Substitutions in an antibody Fv designed against a ubiquitin-like protease family protein

The target is a ubiquitin-like protease family profile domain-containing protein from Hyphomicrobiales.

Target sequence: MADARRTDFVFLPLNNAALGEQGTHWSLLFVDLRGSQPLAYHYDSSGGQNSALAQELAAKLGARLRPVLMAQQDNDYDCGVFVLDATRALTARLAEAEPPTGRPLHLDTLVADRQALLDRLSPHIGSGP

Starting Fv, numbered sequentially along each chain: VH: QVQLQESGPGLVKPSETLSLTCTVSGFSISNSLLHWVRQAPGKGLEWLGVIQGSGITAYNTPFTSRLTISVDTSKNQFSLKLSSVTAADTAVYYCARTGPQKPEHWGQGTLVTVSS VL: EIVLTQSPDFQSVTPKEKVTITCRASQSVGSLLHWYQQKPDQSPKLLIKHASILASGIPSRFSGSGSGTDFTLTINSLEAEDAATYYCQQHYDEVKTFGQGTKLEIK

Predicted structure:
């Protein structure tokens, strides 16, 4: 049986905005589709601010929600950096080895680095004349 | 300045519950990862567990039936309860805060002796 | 449970020498390994995070390398104040574990 277009993992950034306008916090829902029931791992760098939103979205996906350990931000403005660095970390872990189904990939020691992110996004102009 | 301080009884009788509190200042525990680690006299470090300020916990496997870690955000404290203690639970107990953007901080540790 | 085995258990060293301590994991932990220093009667102090990143305030004579199952802590020019016990810790798994420790003494 061929299934060449099956997606095993989905990354869903979540924002707490009501009616889609003024969100104050971003988090990440990482969905593992490999098992008979999908597992939705919720990564929130500011406690559980988005827990209710994550539960609502997991229910719509038919997934069981698993809140997981994540590095906690020290300020009120870096949640987007944490989401991006979490996505990079999870992608790297998946490239190294496929995790067992049902085993959470904790990010409690994630390195979240705004400057490193900016450096990766900026074009580098060599030293000119 | 960040500071963590363990407090609680230094002596606990066998079969009773060991109860410790870590009082923190200089940061909010509601947005922190908070650990308990212990060290028996003359032995290595043993990780007991972690709590995220939202209440998510993970415990070291031998302790899952006896250990509870909890937070009290209104007091900026987190705590450890270890039930049914024996002499093997005699150790220096440390609390620690980890985070990606600031130096890791540890309390100075408190010795708890389990003895009749 | 992920077991971390350090080598050696103990080493007597001369100041200015290069010192190497190894940590082997029972399964791959990627780069998710920390190194700690603990001096007598003190709390542990983070030296190296994520296998190779120097923690804030740690002298540059300390470095870490490795990934997967084999990790190394290096002290390039040992100083007397580096006499301590060193621990590796993996943070790949939900349950964190430490190695058994490596004690360095000054000869």
């Amino acid at each position: 049986m061929a299934d060449a277009r099956r997606t095993d993992f989905v990354f869903l950034p979540l924002n707490n905005a009501a009616l889609g306008e003024q969100g104050t916090h971003w988090s990440l829902l990482f969905v593992d589709l490999r098992g008979s029931q999908p597992l939705a791992y919720h990564y929130d760098s500011s406690g559980g601010q988005n827990s209710a939103l994550a539960q609502e979205l997991a229910a719509k996906l038919g997934a069981r929600l698993r809140p997981v350990l994540m590095a906690q931000q020290d300020n009120d403005y870096d949640c987007g950096v944490f989401v991006l660095d979490a996505t990079r970390a999870l992608t790297a872990r998946l490239a190294e080895a496929e995790p067992p189904t049902g085993r959470p990939l904790h990010l409690d020691t994630l390195v979240a680095d705004r400057q490193a992110l900016l450096d990766r996004l900026s074009p580098h102009i060599g030293s000119g004349p | 300045q960040v500071q963590l301080q363990e407090s609680g009884p230094g002596l606990v009788k066998p079969s009773e519950t060991l109860s410790l509190t870590c009082t923190v200042s200089g940061f909010s525990i509601s947005n922190s990862l908070l650990h308990w680690v212990r060290q028996a006299p003359g032995k290595g470090l043993e990780w007991l567990g972690v709590i995220q300020g939202s209440g998510i916990t993970a415990y070291n496997t031998p302790f899952t039936s006896r250990l509870t870690i909890s937070v009290d955000t209104s007091k900026n404290q987190f705590s450890l309860k270890l039930s049914s203690v024996t002499a093997a639970d005699t150790a220096v107990y440390y609390c620690a805060r980890t985070g990606p953007q600031k130096p890791e901080h540890w309390g100075q540790g408190t010795l708890v002796t389990v003895s009749s | 449970e992920i077991v971390l085995t350090q080598s050696p258990d103990f080493q007597s060293v001369t100041p200015k020498e290069k010192v190497t301590i190894t940590c082997r994991a029972s399964q791959s932990v990627g780069s998710l390994l920390h190194w700690y220093q603990q001096k007598p009667d003190q709390s542990p102090k983070l030296l190296i995070k994520h296998a190779s990143i120097l923690a804030s305030g740690i002298p540059s004579r300390f470095s870490g390398s490795g990934s997967g199952t084999d990790f190394t802590l290096t002290i390039n020019s040992l100083e007397a104040e580096d006499a301590a016990t060193y621990y590796c810790q993996q943070h790949y798994d939900e349950v964190k574990t430490f190695g058994q420790g490596t004690k360095l003494e000054i000869k």

All structures and effects described here are computed predictions that have not been verified by measurement.

The first design changes heavy-chain asparagine 31 to arginine in CDR-H1, where the asparagine only grazes target Ser46, Gly47, Gln72 and Gln73. The result is predicted to bind better than the starting Fv and becomes the parent. Arg31 rests against target Ser46, hydrogen-bonds to the Asn75 backbone and forms a salt bridge with Asp76. Its length and positive charge probably suit this acidic loop.

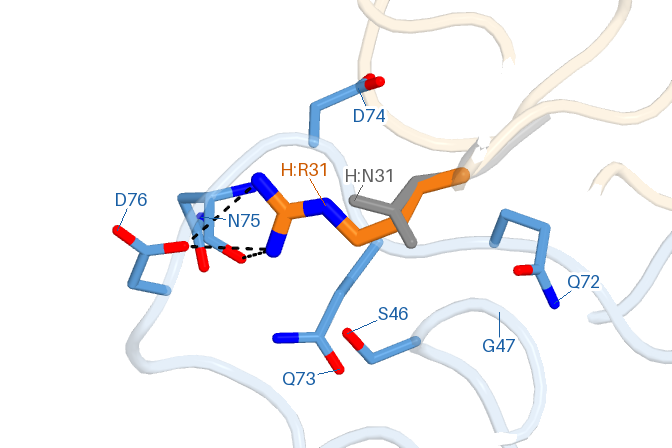
Heavy-chain asparagine 31 (gray) to arginine (orange), with target residues including Ser46, Asn75 and Asp76 in blue. These views use one predicted model apiece and draw its polar contacts as dashes; some don't hold up in repeat predictions, and the text doesn't count them.

Light-chain lysine 96 to tyrosine replaces a CDR-L3 residue that pairs with target Asp108. For predicted binding, the substitution is neutral, and the parent stays. Tyr96 packs against and hydrogen-bonds to target His106 and Asp108, which may offset the loss of the salt bridge and of hydrogen bonds from heavy-chain Gln101.

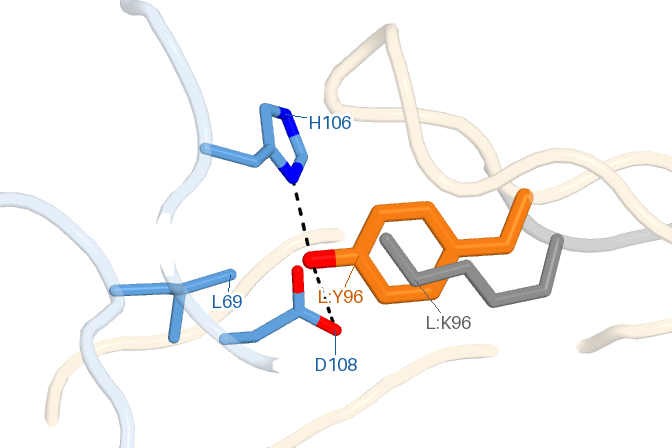
Light-chain lysine 96 to tyrosine, with target His106 and Asp108.

Heavy-chain isoleucine 56 to arginine alters a CDR-H2 residue lying across target Pro67, Val68 and Leu69. With arginine in place, the binder is expected to underperform the parent. Arg56 keeps only the Leu69 contact, and heavy-chain Val50 loses its own contact with that residue. This nonpolar patch seems to prefer a branched hydrophobic side chain.

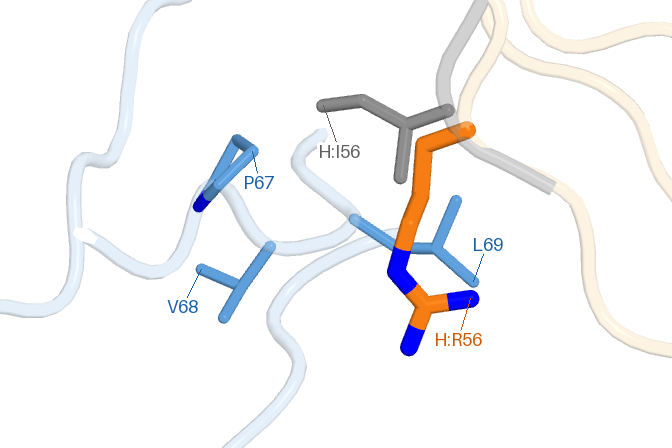
Heavy-chain isoleucine 56 to arginine, with target Pro67, Val68 and Leu69.

Light-chain tyrosine 92 to glutamine changes a CDR-L3 residue that meets target Arg93 through packing and a backbone hydrogen bond. In this variant, modelled binding is about as strong as in the parent. Gln92 hardly reaches target Arg93, and light-chain Asp93 loses its salt bridge to target Arg103, suggesting that these contacts contribute little.

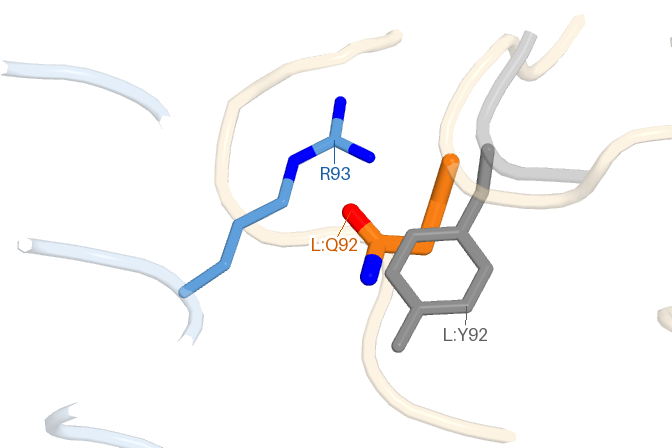
Light-chain tyrosine 92 to glutamine, with target Arg93.

Heavy-chain serine 30 to leucine enlarges a CDR-H1 residue that just brushes target Gly47 and Gln72. The design is predicted to be a better binder than the parent and is carried forward. Leu30 settles against target Gly47, where the absence of a side chain probably leaves backbone surface for leucine to cover.

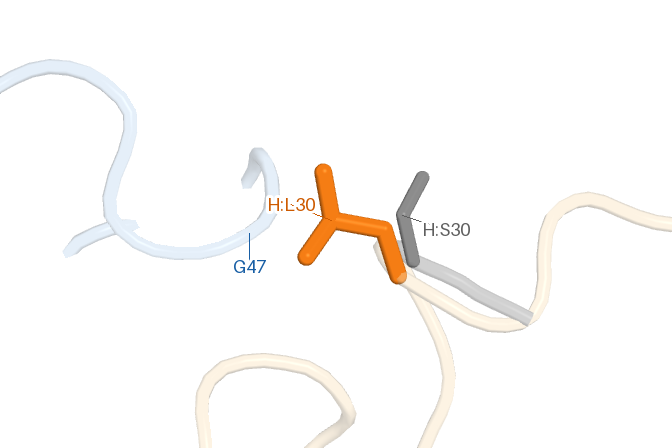
Heavy-chain serine 30 to leucine, with target Gly47.

Heavy-chain glutamine 52 to tyrosine replaces a CDR-H2 residue that hydrogen-bonds to the backbone of target Met70 and leans on Gln72. For computed binding, the substitution is strongly detrimental. No reliable bound structure emerges, so the new contacts are unknown. The ring may be too bulky to fit where glutamine meets the backbone.

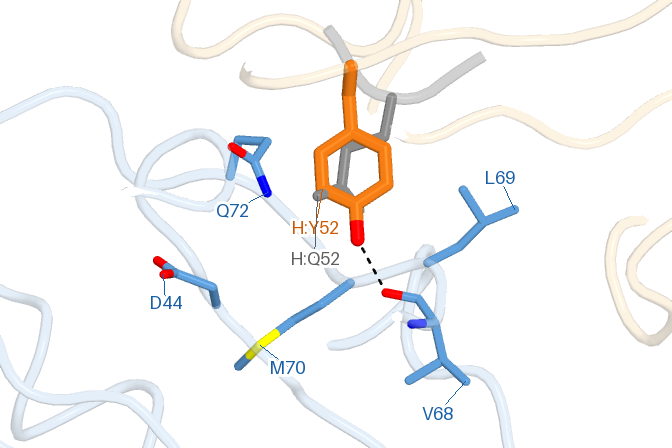
Heavy-chain glutamine 52 to tyrosine, with target Leu69, Met70 and Gln72.

Heavy-chain arginine 31 to threonine shortens the side chain that engages target Ser46, Asn75 and Asp76. With threonine in place, the binder is expected to fall far short of the parent. Thr31 only skims target Gly47, Gln72 and Gln73, and heavy-chain Leu30 comes away from Gly47. Losing contacts at two adjacent positions may account for the large effect.

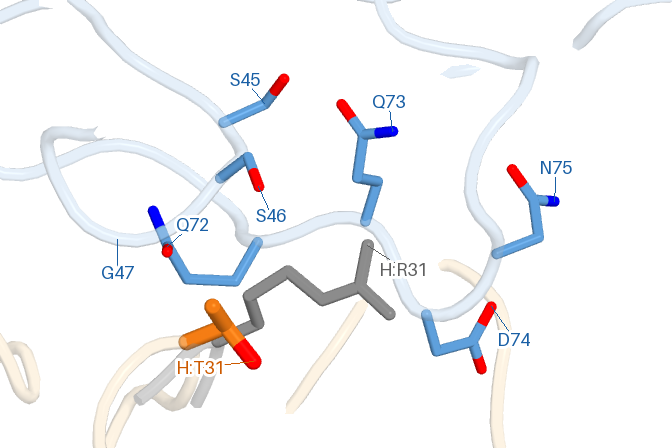
Heavy-chain arginine 31 to threonine, with target Ser46, Gly47, Gln72 and Gln73.

Light-chain aspartate 93 to glycine removes a CDR-L3 side chain that forms a salt bridge with target Arg103. Predicted binding in this variant is about equal to that of the parent, which is retained. Gly93 makes no lasting contact with the target, again suggesting that this particular bridge is dispensable.

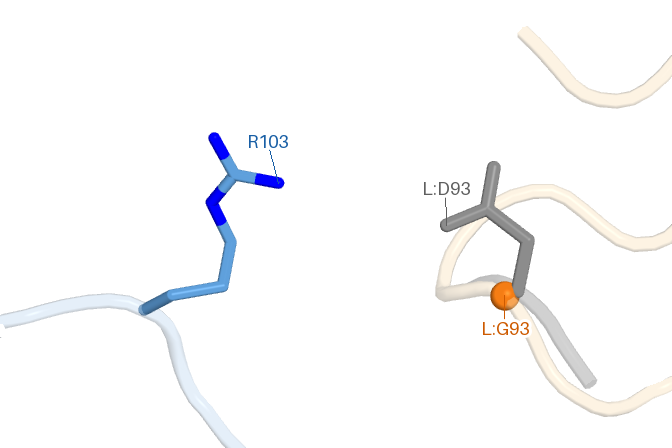
Light-chain aspartate 93 to glycine, with target Arg103.

Heavy-chain arginine 31 to asparagine puts the starting residue, now beside Leu30, at the position contacting target Ser46, Asn75 and Asp76. The result is predicted to be a poorer binder than the parent. Asn31 makes only glancing contact with target Gln72 and Gln73, so the neighboring leucine apparently cannot make up for the arginine.

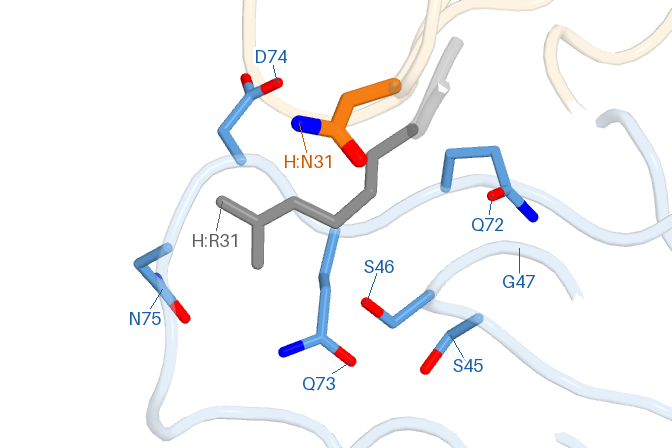
Heavy-chain arginine 31 to asparagine, with target Gln72, Gln73 and Asn75.

Heavy-chain serine 32 to aspartate adds a charge to a CDR-H1 position in faint contact with target Gln72. For modelled binding, the substitution is detrimental. Asp32 touches Gln72 just as faintly. Heavy-chain Arg97 loses the salt bridge it makes with target Asp74 in the parent, although heavy-chain Lys102 gains one. Disturbing the Arg97 pairing is a plausible cause.

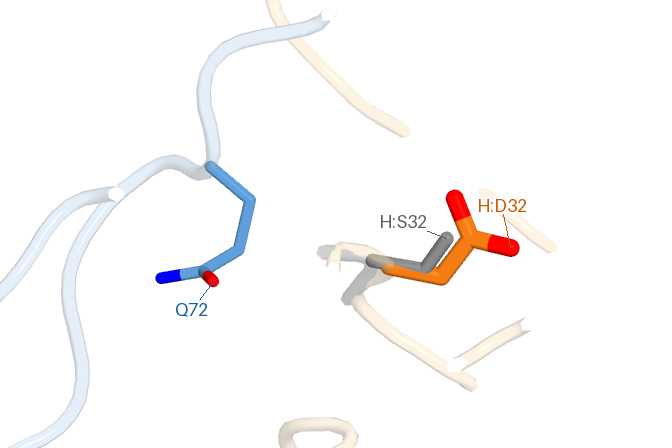
Heavy-chain serine 32 to aspartate, with target Gln72.

Heavy-chain arginine 31 to glutamine places a neutral amide where arginine meets target Ser46, Asn75 and Asp76. With glutamine in place, the binder is expected to underperform the parent. Gln31 lies against target Asp74 instead, while heavy-chain Leu30 and Arg97 lose their contacts with target Gly47 and Asp74, respectively. The new packing probably compensates only in part.

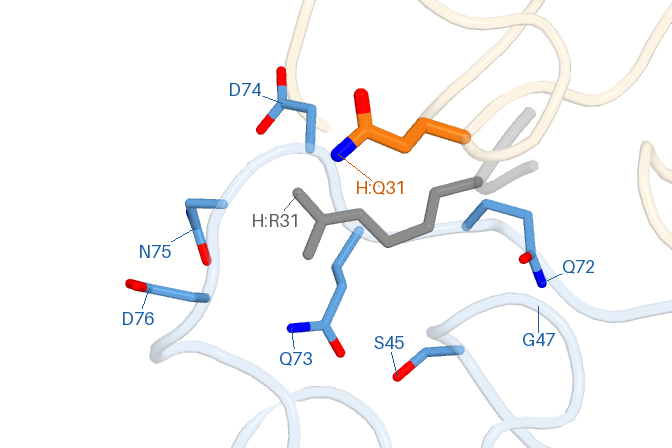
Heavy-chain arginine 31 to glutamine, with target Asp74, Asn75 and Asp76.

Heavy-chain serine 32 to tyrosine introduces a ring where serine scarcely touches target Gln72. In this variant, computed binding is weaker than in the parent. Tyr32 hydrogen-bonds to target Asp74, but heavy-chain Arg97 loses its bridge there, and heavy-chain Leu30 and Arg31 no longer pack against target Gly47 and Ser46. Both replacements at position 32 cost the Arg97 bridge, suggesting that a small serine accommodates it better.

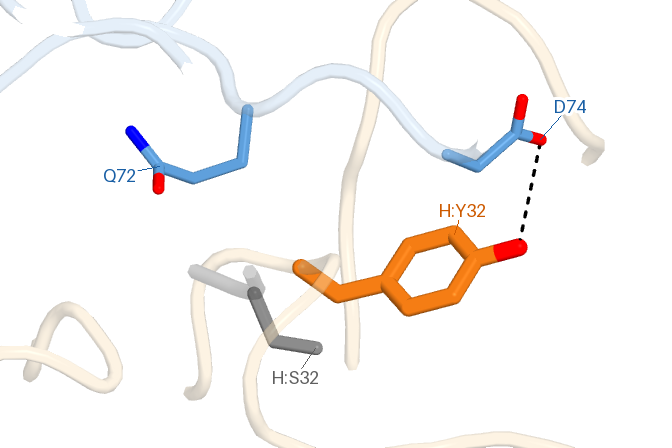
Heavy-chain serine 32 to tyrosine, with target Gln72 and Asp74.

Heavy-chain arginine 31 to leucine gives target Ser46, Asn75 and Asp76 a nonpolar neighbor in place of their charged partner. The design is predicted to be a much poorer binder than the parent. Leu31 still rests on target Ser46, but its side chain cannot make the polar bonds, and heavy-chain Leu30 loses target Gly47. Packing alone seems insufficient here.

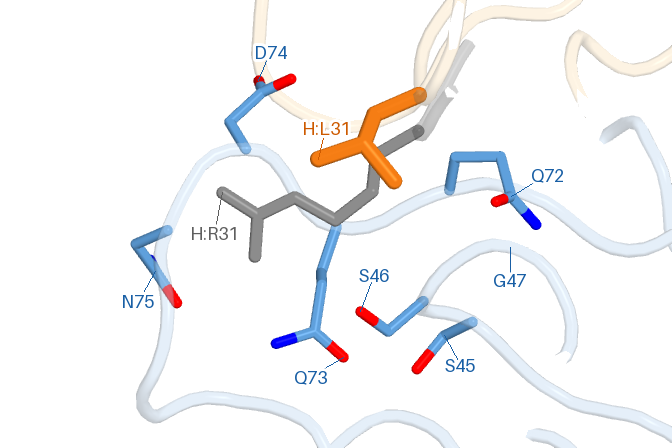
Heavy-chain arginine 31 to leucine, with target Ser46, Gly47 and Asn75.

Heavy-chain glutamine 101 to arginine alters a CDR-H3 residue that hydrogen-bonds to target Asp78 and the Asp74 backbone while packing against Asp74 and Phe82. For predicted binding, the substitution is highly detrimental. Arg101 forms salt bridges with both aspartates and a hydrogen bond to the backbone of target Ala112, but leaves Phe82. Heavy-chain Leu30 loses target Gly47, and heavy-chain Arg31 loses its Ser46 packing and Asn75 hydrogen bond. These rearrangements probably outweigh the added charge pairs.

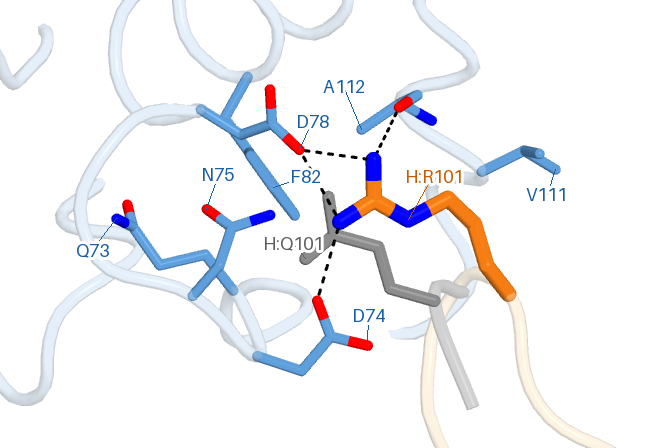
Heavy-chain glutamine 101 to arginine, with target Asp74, Asp78, Phe82 and Ala112.

Light-chain leucine 32 to glutamate changes a CDR-L1 residue that has no consistent target contact. With glutamate in place, the binder is expected to outbind the parent, and it becomes the new parent. Glu32 forms a salt bridge with target Arg103. Light-chain Tyr92 gains packing against target Arg103 and Pro104, as does light-chain Glu94 against target Leu69. The bridge may steady the Arg103 loop against CDR-L3.

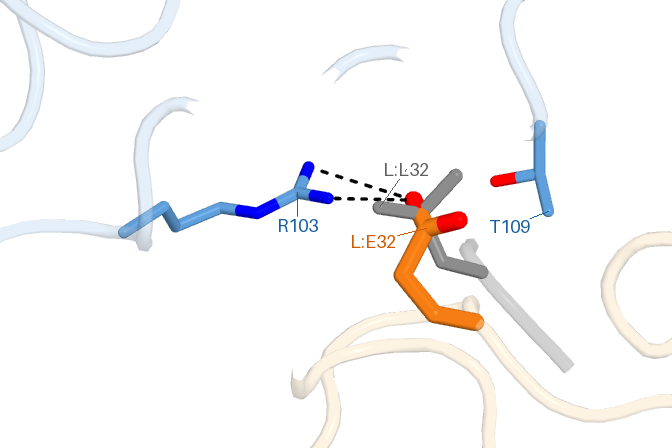
Light-chain leucine 32 to glutamate, with target Arg103 and Thr109.

Light-chain glutamate 94 to glutamine neutralizes a CDR-L3 residue that sits against target Leu69 and His106 and bonds to His106 through its backbone. In this variant, modelled binding is weaker than in the parent. Gln94 keeps the His106 contacts but not Leu69, and light-chain Tyr92 parts from target Arg103 and Pro104. The lost packing may outweigh gains elsewhere, although the contacts do not explain the role of the charge.

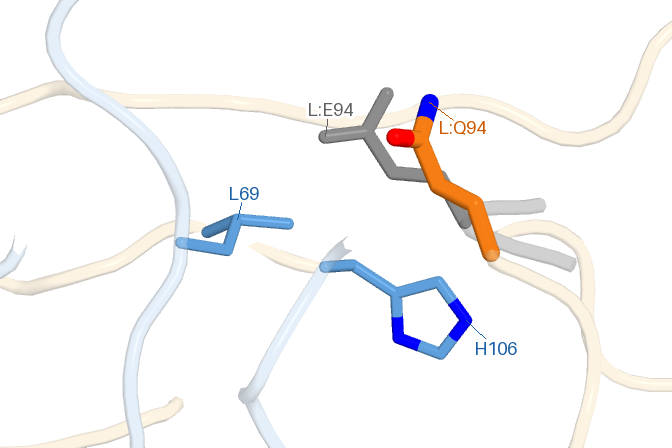
Light-chain glutamate 94 to glutamine, with target Leu69 and His106.

Heavy-chain arginine 31 to lysine keeps a positive charge at the position contacting target Ser46, Asn75 and Asp76. The result is predicted to be a poorer binder than the parent. Lys31 retains the Asp76 bridge and both packs against and hydrogen-bonds to Ser46, but misses the Asn75 backbone. Arginine's broad guanidinium group probably supplies hydrogen bonding that lysine's single amine cannot.

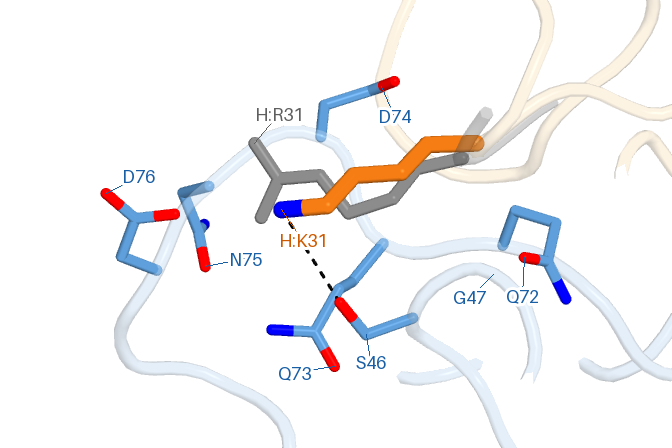
Heavy-chain arginine 31 to lysine, with target Ser46, Asn75 and Asp76.

The best design overall combines heavy-chain asparagine 31 to arginine, heavy-chain serine 30 to leucine and light-chain leucine 32 to glutamate. It is predicted to bind far better than the starting Fv, and its interface is modelled with confidence.

Final Fv: VH: QVQLQESGPGLVKPSETLSLTCTVSGFSILRSLLHWVRQAPGKGLEWLGVIQGSGITAYNTPFTSRLTISVDTSKNQFSLKLSSVTAADTAVYYCARTGPQKPEHWGQGTLVTVSS VL: EIVLTQSPDFQSVTPKEKVTITCRASQSVGSELHWYQQKPDQSPKLLIKHASILASGIPSRFSGSGSGTDFTLTINSLEAEDAATYYCQQHYDEVKTFGQGTKLEIK

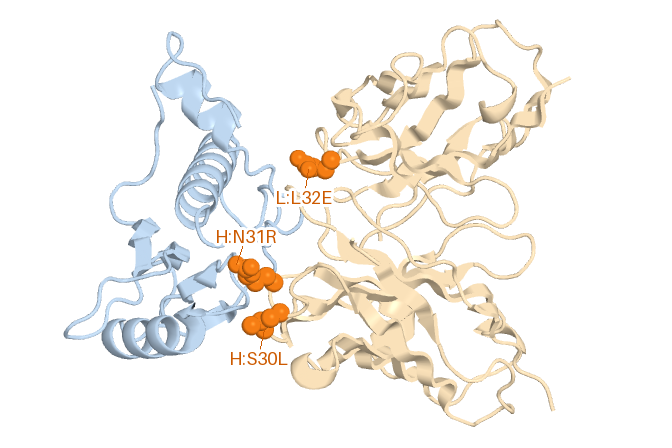
The final complex, with the target in pale blue, the binder in pale orange and the side chains that differ from the start as orange spheres.

The predictions favor a binder that meets the target's acidic Asp74 to Asp78 stretch with arginine at heavy-chain position 31 and glutamine at 101. Elsewhere in the heavy chain, they favor hydrophobic Leu30 over target Gly47, a small Ser32, the amide of Gln52 at the target Met70 backbone, and branched Ile56 on target Pro67 to Leu69. In the light chain, they favor glutamate at 32 to pair with target Arg103 and glutamate at 94 beside target Leu69 and His106, while positions 92, 93 and 96 tolerate the substitutions tried before Glu32 is introduced. They argue against replacing heavy-chain Arg31, even with lysine, and against tyrosine at heavy-chain 52, arginine at 56 or 101, and aspartate or tyrosine at heavy-chain 32. In these designs, an added salt bridge or hydrogen bond is favored only when the surrounding contacts survive.